# Minibinder designs against a DUF6075 family protein

The target is a DUF6075 family protein from Halalkalibacter alkalisediminis.

Target sequence: MFLSYEHEKAFFSIREEAAGKYKNNKEYMSVAFLMAGNEELKQKMKPYFDMDEGFFKSALMFEKEDFSTSLQVMAKLAVHLFNNNETVDPLDLIGYLDEDNFELALQVIKFRKYGLDQGYTAKDGNMMIR

Starting minibinder: MKEERRELLAIFRSFSLAQRAELVRLFARANPYGAAEMIAELGLPPDPSTYTEEQFEAVFSYLFRKHYGLLEKFLREIAARNQ

Co-folded model of the target and the binder:
């Protein structure tokens, strides 16, 4: 479930930059889902995530970018959901994330499992998720 | 072709088949889940010593897309051992 109308708009804006074969790929779109939900995370991650050629320079991102502890957890979650080259302890999600980022983390995990076609809407909408 | 792809592909193609198999084994050790996923998606045999040139090219394309950081790391590590 998108956290807000703004999250949903940002997600589809990022998705439009992707080559067609990645627009419905849950691994790539989970990274887009996370970036769309946090502007600082997006600004720090997007330069390393090439959705036209389909590669993610995650090692360089961690080397070059100055992440706060909480944003580093979110960036590691993005890489973990993308290719499992990072790991994320659920206690780090609980311990380091504020309420908004924790909800975003839960929703991106759900997105990674079910994809876009599960009737995602803004949090204020009525929906059934199957 | 993007410069990143061209550079890494040139290193990969300079490798012997044994060195390409070593790259796959290093990847599998670093990310066993990712290796299993790659083998399943590409329909590869379990032992990289049996891969054909075509299978190794598919491995490169997959790793470049999905595991760029590990690909670069292990390409450079193997290349450095030959100097």
């Amino acid at each position: 479930m998108f956290l807000s109308y703004e999250h949903e708009k940002a997600f589809f804006s990022i998705r439009e930059e992707a080559a067609g074969k990645y627009k419905n790929n849950k691994e790539y779109m989970s990274v887009a889902f996370l970036m769309a939900g946090n502007e600082e995370l997006k600004q720090k991650m997007k330069p390393y995530f090439d959705m036209d050629e389909g590669f993610f320079k995650s090692a360089l991102m961690f080397e070059k970018e100055d992440f706060s502890t909480s944003l580093q957890v979110m960036a590691k979650l993005a890489v973990h959901l993308f290719n499992n080259n990072e790991t994320v302890d659920p206690l780090d999600l609980i311990g380091y994330l504020d309420e908004d980022n924790f909800e975003l983390a839960l929703q991106v995990i759900k997105f990674r499992k079910y994809g876009l076609d599960q009737g995602y809407t803004a949090k204020d909408g009525n929906m059934m998720i199957r | 072709m993007k410069e990143e792809r061209r550079e890494l592909l040139a290193i990969f193609r300079s490798f012997s088949l044994a060195q390409r198999a070593e790259l796959v084994r290093l990847f599998a050790r670093a990310n066993p889940y990712g290796a299993a996923e790659m083998i399943a998606e590409l329909g590869l045999p379990p032992d990289p010593s049996t891969y054909t040139e075509e299978q190794f090219e598919a491995v490169f394309s997959y790793l470049f897309r999905k595991h760029y950081g590990l690909l670069e790391k292990f390409l450079r590590e193997i290349a450095a051992r030959n100097q």

All structures and binding changes described here are computed predictions, not experimental observations.

## F64K

The binder is modified through F64K, and its predicted affinity falls sharply. In the parent sequence, F64 on helix 4 rests against target F55, whereas the variant has no reliable bound structure. A flexible, charged lysine is probably a poor substitute for a ring beside this aromatic residue.

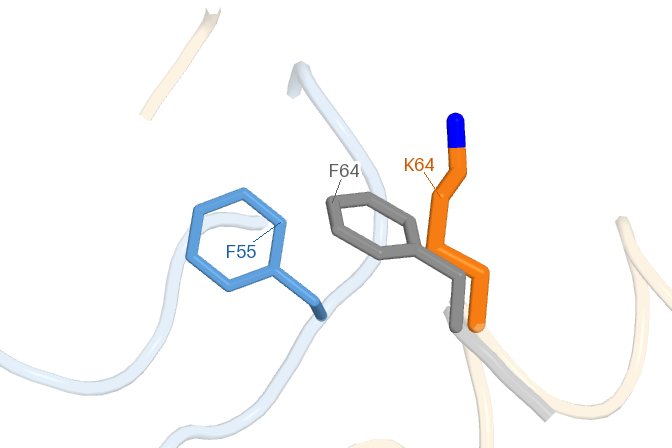
F64K beside target F55, with the old side chain in gray, the new one in orange and the target in blue. Only one of the repeated predictions is pictured each time, with dashes for its possible hydrogen bonds; the description keeps to bonds found in a majority of the models.

## E4R/F64Y

In silico, the E4R/F64Y variant's affinity declines steeply relative to the parent sequence. E4, on helix 1, lies against target K57 and forms a salt bridge with it. Arginine would put like charges together there, while tyrosine adds a polar hydroxyl near target F55. The variant cannot be placed with confidence, and either swap could be responsible.

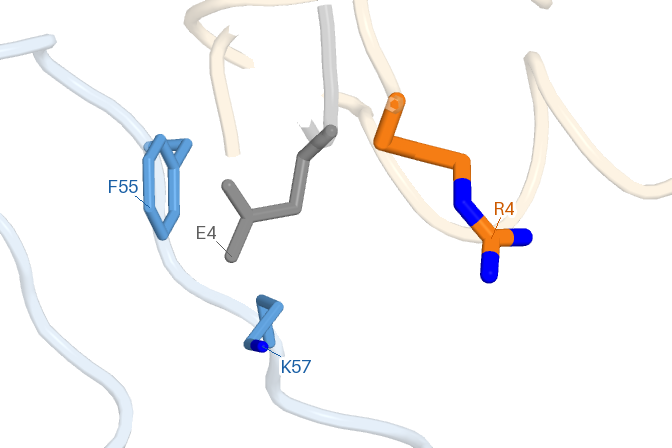
E4R with target F55 and K57.

## L70F

Due to L70F, the modelled interaction is badly undermined. L70, on helix 5, sits against target N85, and with phenylalanine the binding mode becomes uncertain. Both side chains are hydrophobic, so the larger, stiffer ring may simply fit poorly against this target loop.

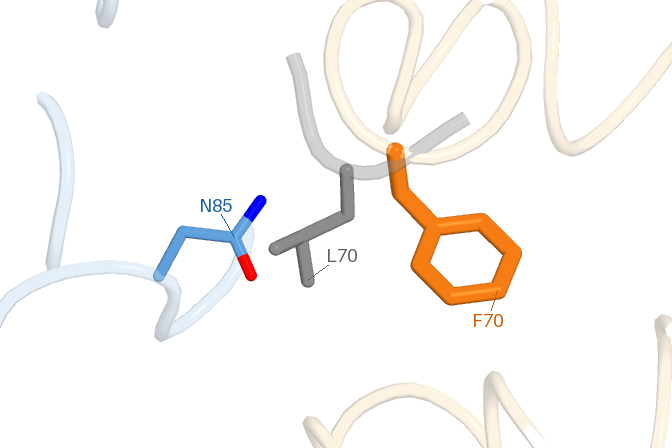
L70F next to target N85.

## K2L

The K2L variant is predicted to bind less avidly than the parent sequence. K2, in the binder's N-terminal loop, forms a salt bridge with target D50 and leans on target E53. No dependable complex emerges with leucine, whose side chain likely lacks the polar group that these acidic neighbors favor.

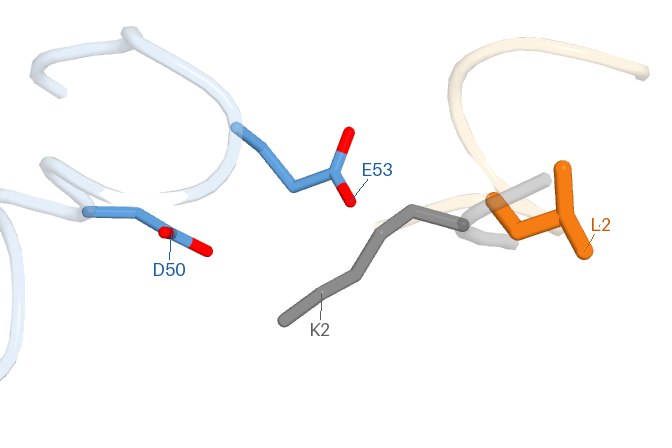
K2L with target D50 and E53.

## R65T

Within the binder, the R65T change greatly decreases predicted affinity. R65 reaches from helix 4 to lie against target Y22 and G54, while the variant's placement is unresolved. Threonine is probably too short to cover that surface, and its branched side chain is also less suited to a helix.

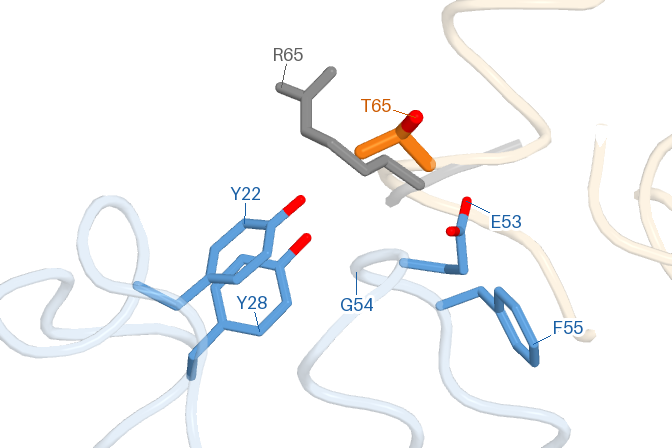
R65T among target Y22, Y28, E53, G54 and F55.

## F64L

F64L modifies the binder, and its computed affinity drops steeply. Leucine keeps the position hydrophobic but, like lysine, yields no trustworthy complex. The contact with target F55 therefore seems to depend on the size and flat shape of phenylalanine as well as its nonpolar character.

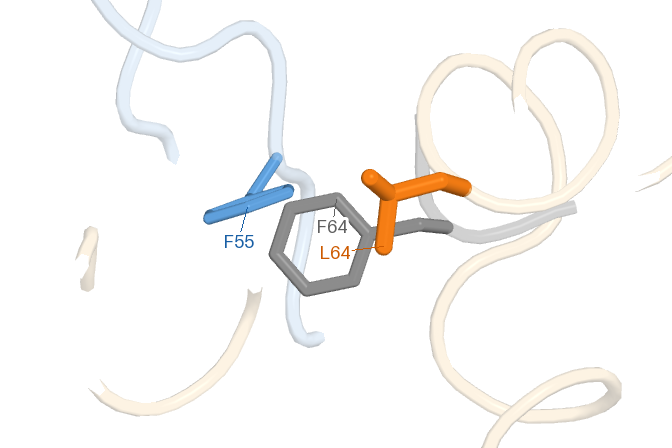
F64L beside target F55.

## K2G/F64Y

In silico, the K2G/F64Y variant's affinity declines relative to the parent sequence. Glycine removes the side chain that meets target D50 and E53, and tyrosine again alters the ring facing target F55. The bound arrangement is uncertain. Both designs containing F64Y fare worse, but each carries another swap, so the hydroxyl's own effect is unknown.

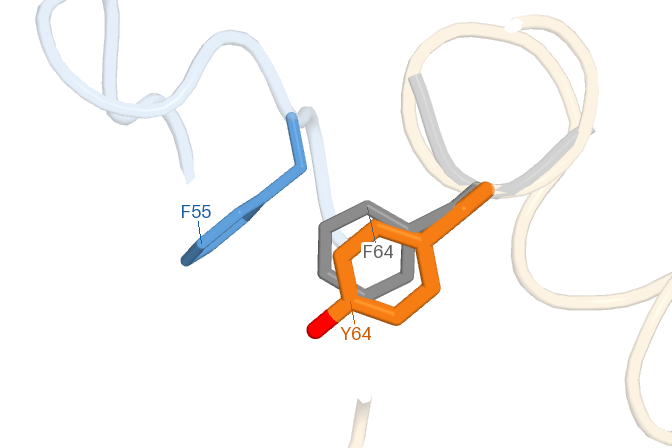
F64Y beside target F55.

## E4R/L70F

With E4R/L70F, the predicted interaction is severely weakened. The swaps remove the acidic partner of target K57 and enlarge the residue against target N85, leaving no credible bound model. L70F is already very costly alone, so this design says little about E4R.

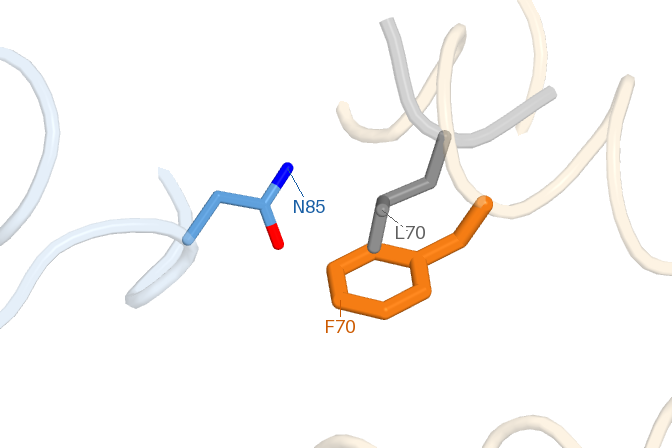
L70F with target N85.

## N31D

The N31D variant is expected to bind far less avidly than the parent sequence. From a binder loop, N31 hydrogen-bonds to the backbone of target N83 and to target N85. Aspartate has nearly the same shape, but it is charged and cannot donate a side-chain hydrogen bond. That may explain why the variant finds no convincing position on the target.

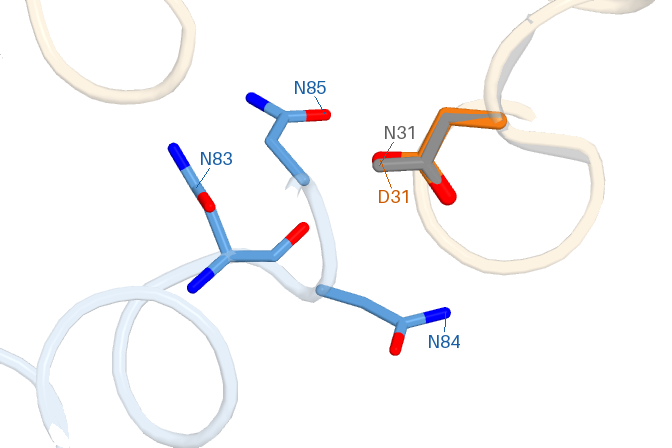
N31D near target N83, N84 and N85, with the variant laid onto the parent sequence's pose.

## K2S/Q19D

The K2S/Q19D change increases the binder's predicted affinity. S2 gives up the salt bridge to target D50 but stays against target E53, now hydrogen-bonding to it through both backbone and side chain. Binder E4 also gains contact with target F55. Position 19, on helix 2, has no lasting target contact before or after.

The contacts point toward serine, whose small hydroxyl suits an acidic partner, but neither swap is tested alone. Both are carried into the new parent sequence.

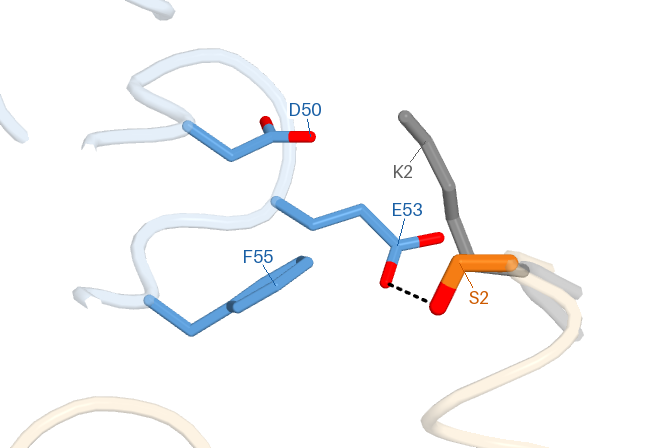
K2S with target D50, E53 and F55.

## R5F

R5F alters the binder, and its modelled affinity plunges. R5, on helix 1, only grazes target E53, yet phenylalanine leaves the complex poorly defined. So light a contact does not explain the loss, although a positive charge may be useful near this acidic loop.

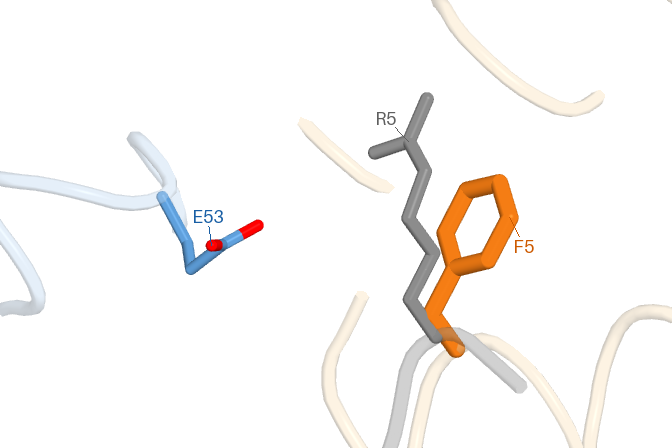
R5F near target E53.

## Y33R

In silico, the Y33R variant's affinity improves greatly over the parent sequence. Y33, on helix 3, rests on target N84, whereas arginine merely brushes it. The contacts do not account for the gain, which might come from longer-range electrostatics or an effect within the binder. Y33R joins the parent sequence.

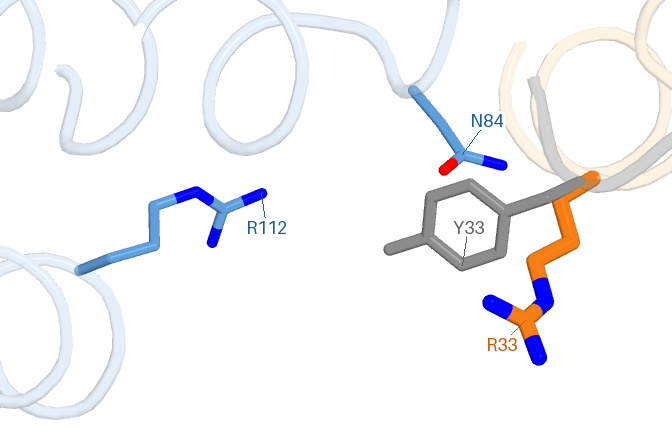
Y33R with target N84 and R112.

## R33V

Due to R33V, the computed interaction is heavily undermined. Valine skims target N84 much as arginine does, so the contacts again offer no explanation. Among tyrosine, arginine and valine, only the favored residue is charged, and it is also the most helix-friendly; either property could matter. R33 stays.

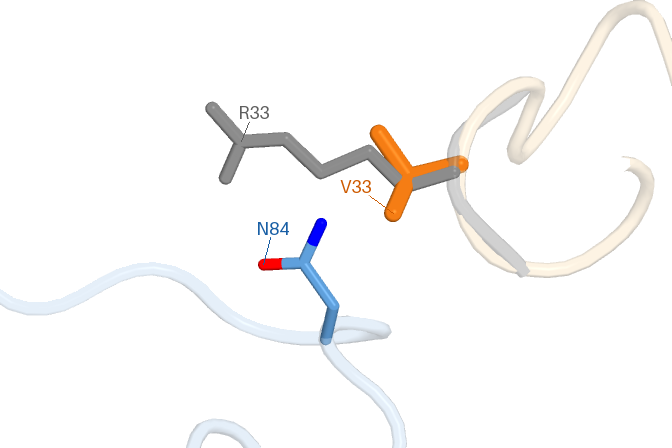
R33V next to target N84.

## E4D

The E4D variant is predicted to bind less avidly than the parent sequence. Aspartate preserves the salt bridge with target K57 but loses the close packing against target F55 and K57. Glutamate's extra methylene appears to supply useful reach and surface, so charge alone seems insufficient here.

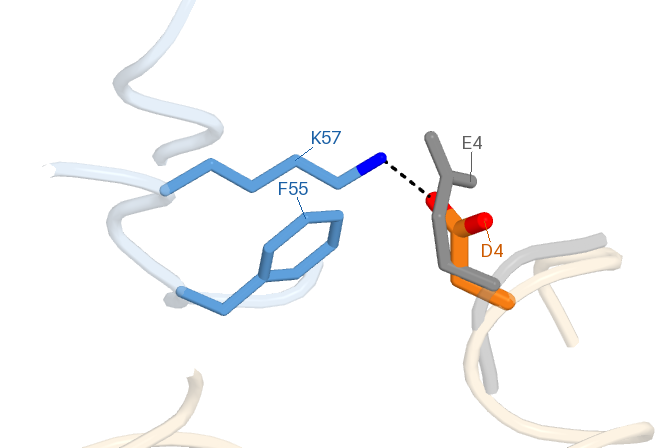
E4D with target F55 and K57.

## G69S

Within the binder, the G69S change increases predicted affinity. G69, on helix 5, makes no persistent contact with the target. Serine hydrogen-bonds to the backbone of target S58 and A59 and nestles against A59, while binder R65 gains a backbone hydrogen bond to target Y28. A small hydroxyl seems well suited to reaching the main chain of this target helix without crowding it. G69S is carried forward.

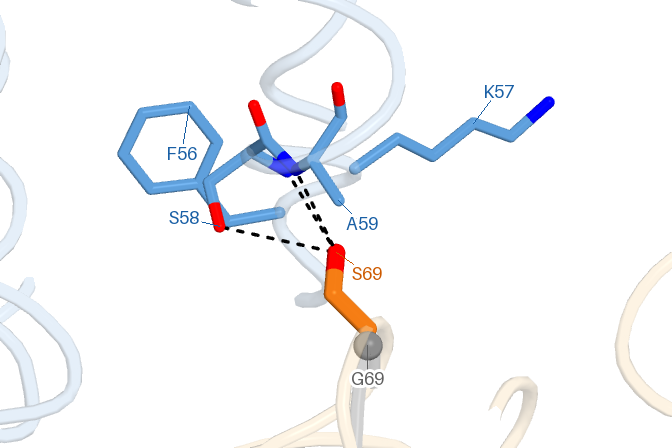
G69S beside target F56, K57, S58 and A59.

## Y68W

The binder is modified through Y68W, and its predicted affinity falls sharply. On helix 5, tryptophan lies against target F55 and K57 just as tyrosine does, but binder S2 loses its hydrogen bonds to target E53. The bulkier ring may shift the interface enough to disturb the binder's N-terminus. Y68 is retained.

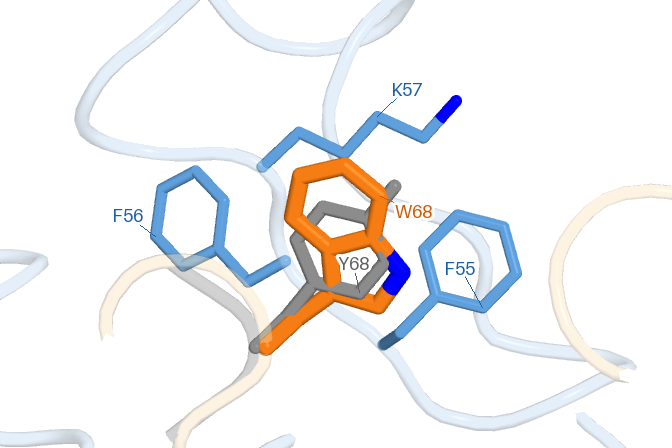
Y68W with target F55, F56 and K57.

## The final design

The best design carries K2S/Q19D/Y33R/G69S. It is predicted to bind far better than the starting minibinder, with a confidently modelled interface.

Final sequence: MSEERRELLAIFRSFSLADRAELVRLFARANPRGAAEMIAELGLPPDPSTYTEEQFEAVFSYLFRKHYSLLEKFLREIAARNQ

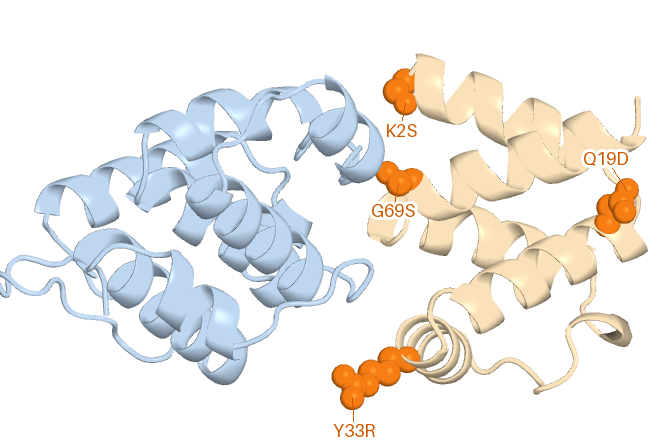
The final complex, with the target in pale blue, the binder in pale orange and the side chains that differ from the start as orange spheres.

## What this target wants from a binder

Along the target's E53–K57 loop, the predictions favor phenylalanine at binder position 64 against F55, tyrosine at 68 against F55 and K57, and glutamate at 4 for both packing and the K57 salt bridge. They also favor the long R65 over target Y22 and G54. Serine at 69 engages the backbone of target S58 and A59, and serine at 2, tested only with Q19D, engages target E53.

At the target's N83–N85 loop, the models prefer a neutral amide at binder position 31 and leucine at 70. Arginine is favored at 33 and 5, although neither makes much contact.

Binder K66 forms a salt bridge with target E27 and contacts Y28, F82 and N83, while binder H67 meets target N83 and N85. Neither is varied, nor is binder E37, which sits near the like-charged target E27.

The predictions argue against larger rings at binder positions 68 and 70, shorter side chains at 4 and 65, lysine or leucine at 64, and aspartate at 31. They also disfavor the hydrophobic replacements tried at 2, 5 and 33.